# Mutations in a minibinder modeled against the salicylate 5-hydroxylase small subunit

The starting design was a 63-residue helical minibinder directed at the small subunit of salicylate 5-hydroxylase from an unclassified Sphingobium. All structures and binding outcomes described here were predicted, not measured.

Target sequence: MTADPLIQLRIMQFYAAYASCVNDGRYGDWPDFFTETAWYRVVARENYDRDLPLSTLSLKGRPMMKDRIYGIESTIFHAPYYQRHLIGLPMILAASDGRFDVEVNYTVIRTKRDVAAEIYSVGRYIDRIVEVEGVLKFEQKFCVFDNDIIPNSLVYPI

Starting design: SEEEELVFEIVEQIIYNAAEFFSKSELEEYLEEFEEAIKKYGLEHNPKAQSFKQEIKDKIASQ

Here is the predicted structure of the unmutated complex.
Amino acid sequence: MTADPLIQLRIMQFYAAYASCVNDGRYGDWPDFFTETAWYRVVARENYDRDLPLSTLSLKGRPMMKDRIYGIESTIFHAPYYQRHLIGLPMILAASDGRFDVEVNYTVIRTKRDVAAEIYSVGRYIDRIVEVEGVLKFEQKFCVFDNDIIPNSLVYPI
Amino acid sequence: SEEEELVFEIVEQIIYNAAEFFSKSELEEYLEEFEEAIKKYGLEHNPKAQSFKQEIKDKIASQ
Repeated sequence: MTADPLIQLRIMQFYAAYASCVNDGRYGDWPDFFTETAWYRVVARENYDRDLPLSTLSLKGRPMMKDRIYGIESTIFHAPYYQRHLIGLPMILAASDGRFDVEVNYTVIRTKRDVAAEIYSVGRYIDRIVEVEGVLKFEQKFCVFDNDIIPNSLVYPI
Repeated sequence: SEEEELVFEIVEQIIYNAAEFFSKSELEEYLEEFEEAIKKYGLEHNPKAQSFKQEIKDKIASQ
């Protein structure tokens, strides 16, 4: 028996909703995509592959995610920019009791006033998604990026 | 070593490019990760590692 097509569709729709949220700058809604104890990481591919415990950014629990968003919203104005997430087809690597281990490719394009669009982050999401009372949420989201150089101002969630 | 160089290059890059926007709790989490990384590679007594560790602690204290 192959993967359940309905679960695959739900996962795809979950990533679409996530991308819509961050692309539209609805960062106040961003923590709601996570469980209370979820772990969000941005980490270089070499660190991840070597199991080096050194993230570019690590947020443990929804309260830290809310603190990050509060900090962003309270920061004195900086040049606005938009993110555009291009998220590939999610691969469900394991499924058990409402838990889904998922891997998916991503590309985040950034645009600024008077600057050509640029590739901001390229890599893969290595995620754990759980169903909580019929709603999908991230219990774990690891944004493993391939870029050699960390861009200035890693501010907004990817 | 190659691993030593990688750890220090990453820490320096994060301190210069990302940590400016870290909250106190984000810096505390990062310190824990850095301490774990230097322990993994036997760098606890390395002067450069101690210097970076203190820099992170100073940033936490300034919050």

The binder met the target mainly through helices 1 and 2. Helix 1 ran from a salt bridge between its E2 and target R50, past target L52, L54 and T56, to a contact between its F21 and target S153 and V155. Binder F22, in the connecting loop, rested on target L57. On helix 2, E26 and E29 paired with target R68 and K60, respectively, E33 hydrogen-bonded to target S55 and S58, and residues 36–41 lay along target D51–P53.

Each design was compared with its parent, the best design up to that point. Mutations always refer to the binder.

## Helix 1 and the contact with target P53

In design 1, the I10T change in helix 1 increased the predicted affinity for the target. Isoleucine had packed against target N47 and L54. Threonine kept the L54 contact and hydrogen-bonded to N47, while binder E3 gained a salt bridge to target R50. A side chain with both a methyl and a hydroxyl probably suited this site between a leucine and an amide. The mutation was carried forward.

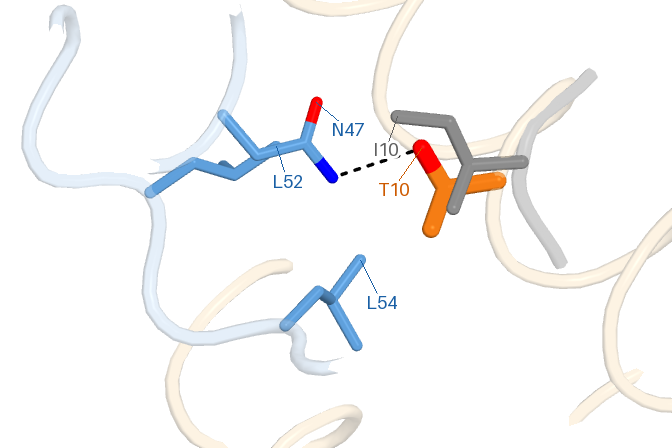
I10T beside target N47, L52 and L54, with the old side chain in gray, the new one in orange and target residues in blue. Throughout, dashed lines are the polar contacts of just the one model drawn; the discussion ignores those that don't recur across predictions.

Design 2 modeled Q13A/A37G, which appeared to impair binding severely. In helix 1, A13 still touched target I150, as glutamine had. In helix 2, G37 largely lost the contact that alanine had made with target P53, and binder E33 lost its hydrogen bond to target S58. Glycine removes a packing methyl and tends to destabilize helices, although its effect could not be separated from that of Q13A. The parent was retained.

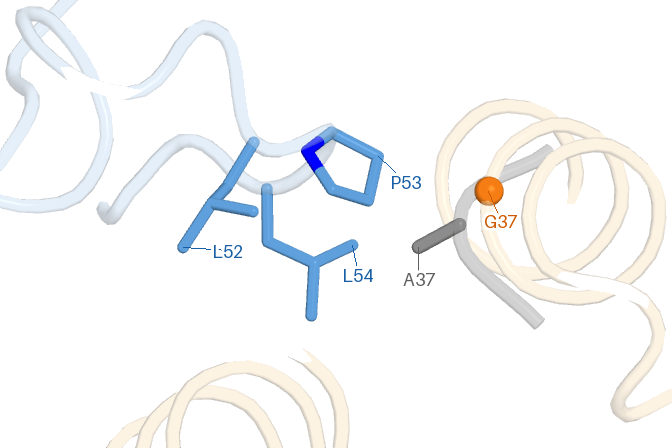
A37G with target L52, P53 and L54.

When E2S/F21D was introduced in design 3, the complex was predicted to be about as tight as before. At the start of helix 1, a serine hydrogen bond replaced the salt bridge and packing with target R50. At the far end, D21 gave up the phenylalanine's packing on target S153 and V155 and only grazed target R68 and N152. New contacts from binder E29 and E33 to target S58 and S55 may have compensated. Neither mutation was kept.

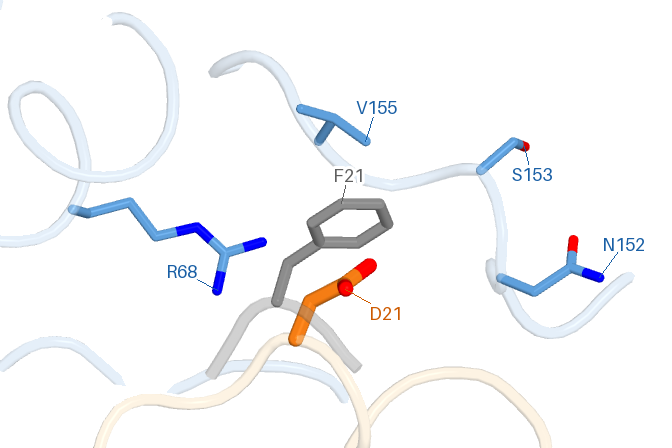
F21D with target R68, N152, S153 and V155.

In silico, the affinity of design 4, I14V/S51E, improved over the parent. The smaller valine in helix 1 packed on target T56 just as isoleucine had, and position 51, in helix 3, made no consistent target contact before or after. Binder E29 gained packing and a hydrogen bond with target S58, but the contacts at the mutated sites did not explain the improvement. This design became the parent.

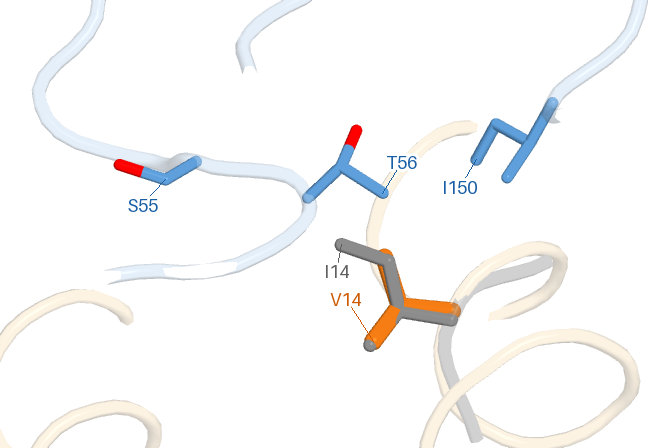
I14V with target S55, T56 and I150.

## The surface around target L52, P53 and L54

In design 5, A37L sharply decreased the predicted affinity. Leucine reached target L54 as well as P53, where alanine had packed on P53 alone. However, binder T10 lost contact with target L54, binder F21 lost target S153, and binder E2 came close to the like-charged target E46. The larger side chain probably displaced the binder from a close fit, and it was not adopted.

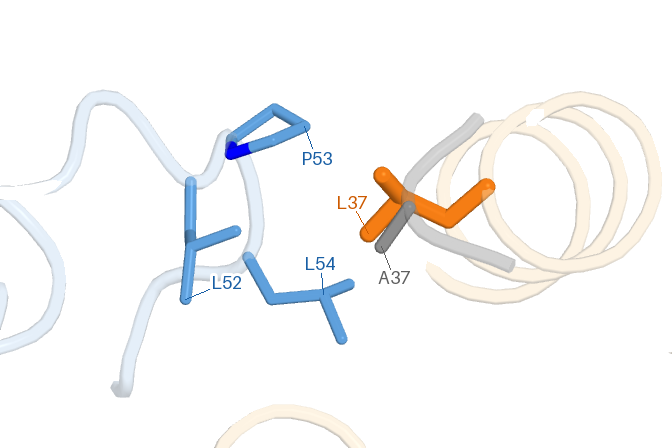
A37L with target L52, P53 and L54.

Design 6 tested E3Y/F34H, and the pair appeared to weaken modeled binding greatly. Tyrosine in helix 1 packed against target R50 but could not preserve the glutamate's salt bridge. Histidine in helix 2 scarcely reached target L54, on which phenylalanine had packed, and binder V14 lost target T56. Losing either the charge pairing or the nonpolar cover for L54 could have been responsible. The parent was unchanged.

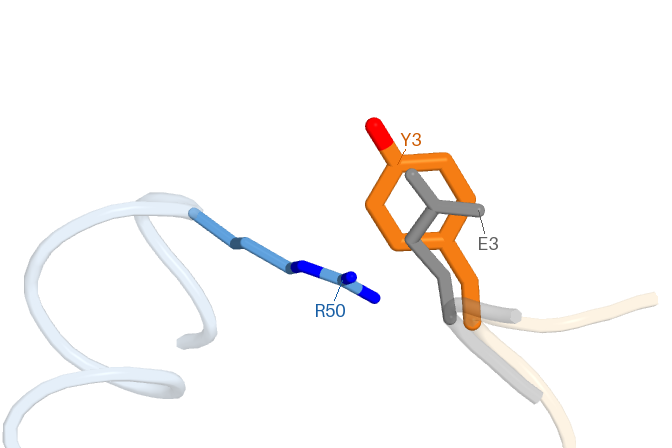
E3Y with target R50.

With Q13V/A37D in design 7, the predicted complex was far weaker. In the parent, these positions had packed on target I150 and P53, respectively; the variant could not be placed reliably, so its contacts were unknown. A carboxylate would be a poor partner for a proline ring, and valine favors helices less than glutamine does. Both mutations were discarded.

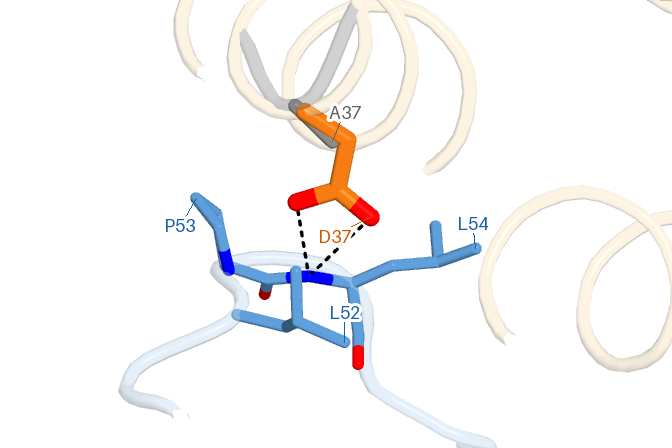
A37D with target L52, P53 and L54.

## The target's I150–V155 loop and the face of helix 2

The computed affinity of design 8, F8M/A18Y/Y30F, improved relative to the parent. In helix 1, A18 had only brushed target T56, whereas tyrosine packed on target T56, S153 and L154 and hydrogen-bonded to the backbone of target I150. Position 8 remained without a stable target contact, and F30 in helix 2 preserved the packing on target L54. Filling the space at position 18 was the most plausible source of the gain, although it was not tested alone. All three mutations were carried forward.

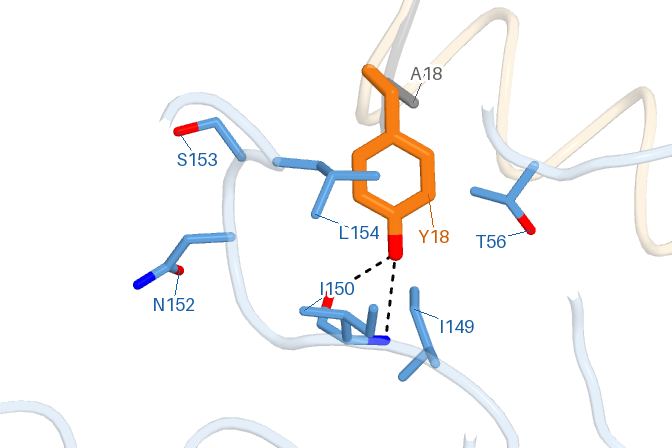
A18Y with target T56, I149, I150, N152, S153 and L154.

In design 9, E2D/T10I/E33R greatly reduced the predicted affinity, and no dependable binding mode emerged. In the parent, binder E2 had paired with target R50, T10 had hydrogen-bonded to target N47, and E33 to target S58 and both the side chain and backbone of S55. Isoleucine at position 10 had been compatible with binding in the starting model, so suspicion fell more on E33R, which replaced a hydrogen-bond acceptor with a long, positively charged donor. The parent was kept.

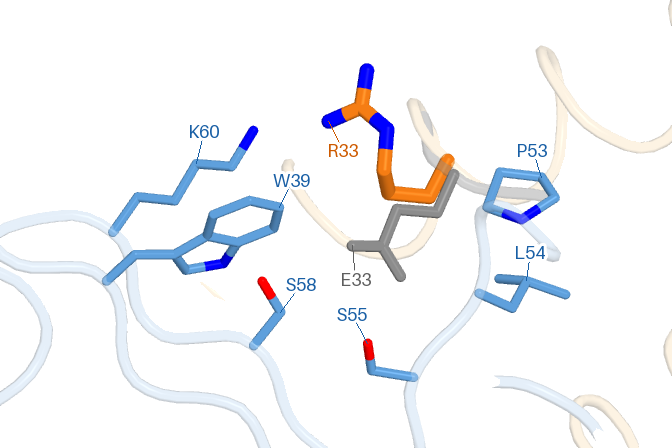
E33R with target W39, P53, L54, S55, S58 and K60.

Design 10 modeled K40Q/Y41E, late in helix 2, and this appeared to enhance binding. Glutamine kept the lysine's hydrogen bond to the backbone of target D51 and added packing on target P53. Glutamate still lay against target L52, suggesting that this contact did not need an aromatic ring. Binder V7 and F34 also gained packing on target L52 and L54, respectively. A closer fit along this loop may explain the result, and the pair entered the parent.

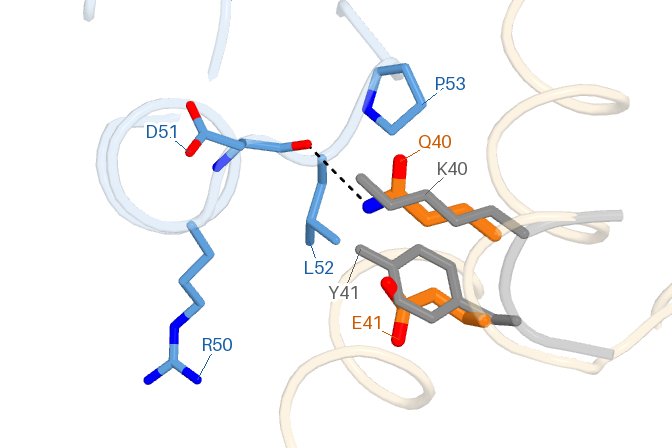
K40Q/Y41E with target R50, D51, L52 and P53.

## The central strand contacts and their flanks

When F30V/E33L was introduced into helix 2 in design 11, the modeled complex was much weaker and the binder sat differently. Both original residues had packed on target L54, and E33 had hydrogen-bonded to target S55 and S58. L33 instead lay against target P5, Q8 and L9, with V30 only skimming target L89. Removing the aromatic ring and the carboxylate together probably left too little to hold helix 2 at its original site. The variant was set aside.

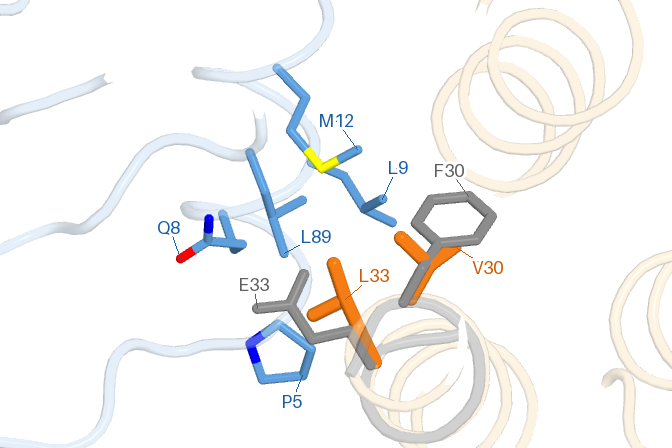
F30V/E33L with target P5, Q8, L9, M12 and L89, with the parent binder superposed on the variant.

In silico, the affinity of design 12, F21I/F22A, fell far below that of the parent, with no credible placement of the binder. Binder F21 had covered target I76, S153 and V155, and F22 had packed on target L57. Because an earlier parent had tolerated F21D alongside E2S, the truncation of F22 was the stronger suspect, though the contacts of F21 had since grown. Both phenylalanines were retained.

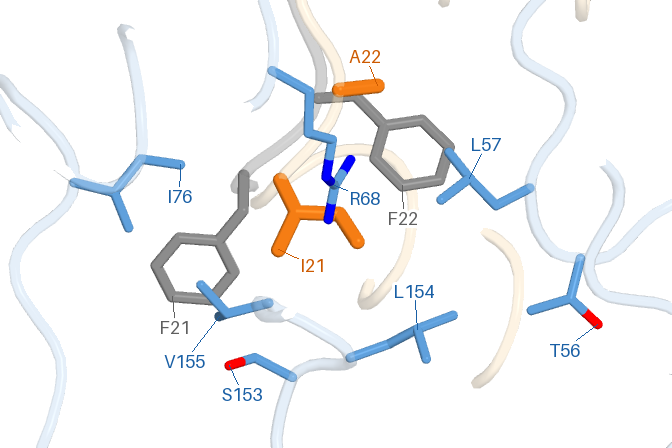
F21I/F22A with target T56, L57, R68, I76, S153, L154 and V155, with the variant superposed on the parent.

In design 13, L6A/F22H/E36T caused a large drop in predicted affinity and left the binding mode uncertain. Binder L6, in helix 1, had packed on target E46, R50 and L52; F22 had rested on target L57, and E36, in helix 2, on target P53. Each replacement was smaller than the original, so lost packing was a reasonable explanation, but no single mutation could be blamed. None was kept.

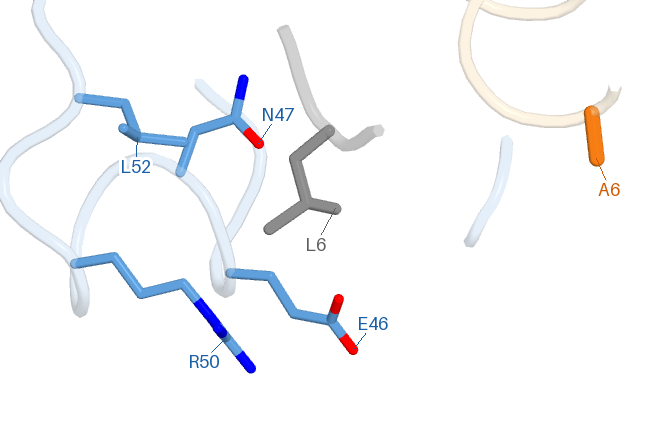
L6A with target E46, N47, R50 and L52, with the variant superposed on the parent.

Design 14 introduced V7A/E33I, which appeared in the model to impair binding severely. The binder shifted position, and A7 in helix 1 had no consistent contact where valine had packed on target L52. I33 left target S55 and S58 for target P5, Q8 and L9, as L33 had. This recurrence suggested that the hydrogen bonds of E33 helped fix the binder's position. The parent remained in place.

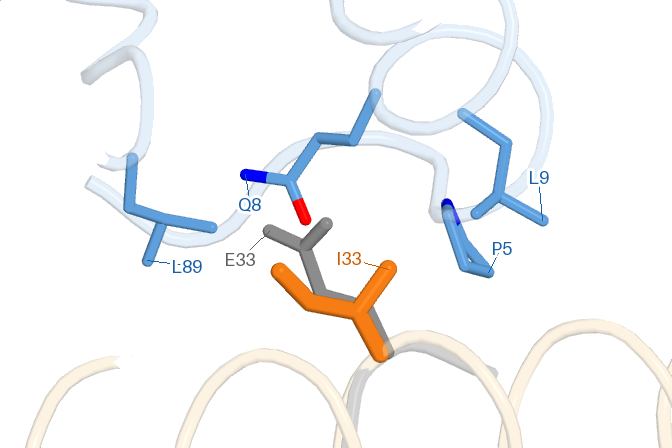
E33I with target P5, Q8, L9 and L89, with the parent binder superposed on the variant.

With F30Y/Q40M in design 15, the complex was predicted to be weaker. Tyrosine kept the packing on target L54 and added a hydrogen bond to the backbone of target S55, while binder E33 lost contact with target L54. Methionine still packed on target P53 but lost the glutamine's hydrogen bond to the target D51 backbone. The new bond apparently did not offset these losses, and neither mutation was adopted.

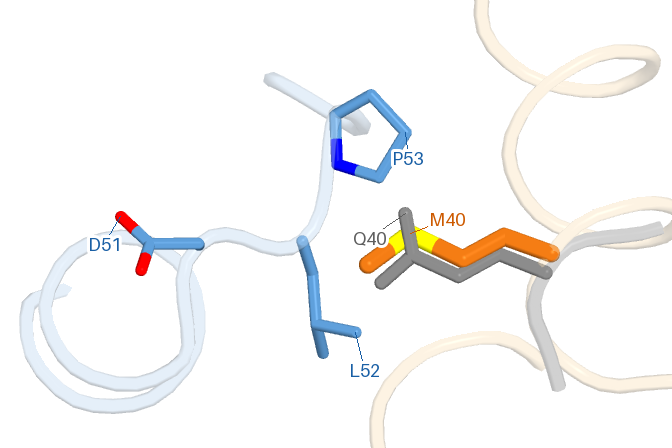
Q40M with target D51, L52 and P53.

The computed affinity of design 16, L6R/Y18V/E36Y, declined steeply, and the binder could not be positioned with confidence. Arginine at position 6 would have brought a positive charge beside target R50. Valine could reproduce neither the reach of Y18 to target S153 and L154 nor its hydrogen bond to the target I150 backbone, and tyrosine added bulk beside target P53. These effects were not separable, and the parent was retained.

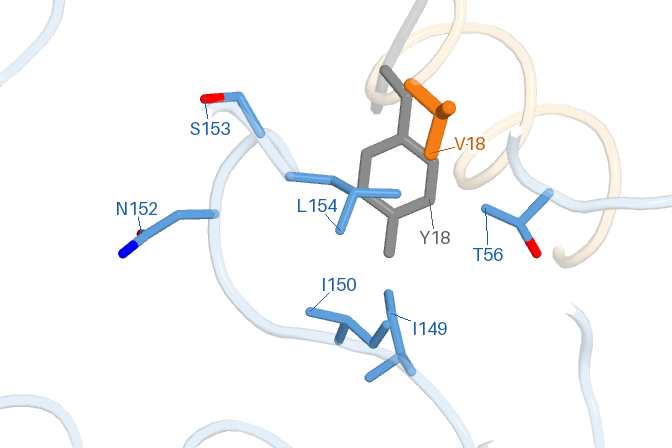
Y18V with target T56, I149, I150, N152, S153 and L154, with the variant superposed on the parent.

## The complete interface

The best overall was design 10, carrying F8M/I10T/I14V/A18Y/Y30F/K40Q/Y41E/S51E. It had a confidently modeled interface and was predicted to bind far better than the starting design.

Final design: SEEEELVMETVEQVIYNYAEFFSKSELEEFLEEFEEAIKQEGLEHNPKAQEFKQEIKDKIASQ

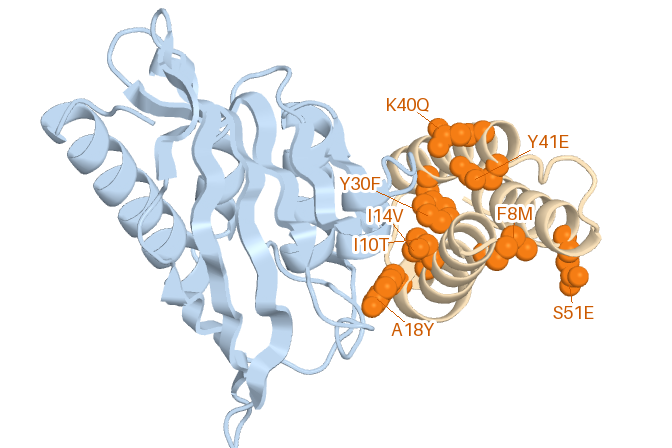
The final complex, with the target in pale blue, the binder in pale orange and side chains that differ from the start as orange spheres.

The predictions favored a nonpolar core over target L52, L54, T56 and L57, supplied by binder L6, V7, V14, F22, F30 and F34, together with a large aromatic at position 18 reaching toward target I150 and L154. They favored polar partners within and beside this core: threonine at position 10 for target N47, glutamate at 33 for target S55 and S58, and a hydrogen-bond donor such as glutamine at 40 for the target D51 backbone. Acidic residues at binder positions 2, 3, 26 and 29 complemented target R50, R68 and K60, although positions 2 and 21 appeared more forgiving. Against target P53, alanine was preferred at position 37.

The predictions disfavored added bulk at position 37, and designs with glycine or aspartate there also fared poorly. So did those that replaced E33 with an aliphatic or basic residue, or gave up L6 or F22. Only I10T and A37L were tested singly, so the other preferences remained inferences from combined mutations and modeled contacts.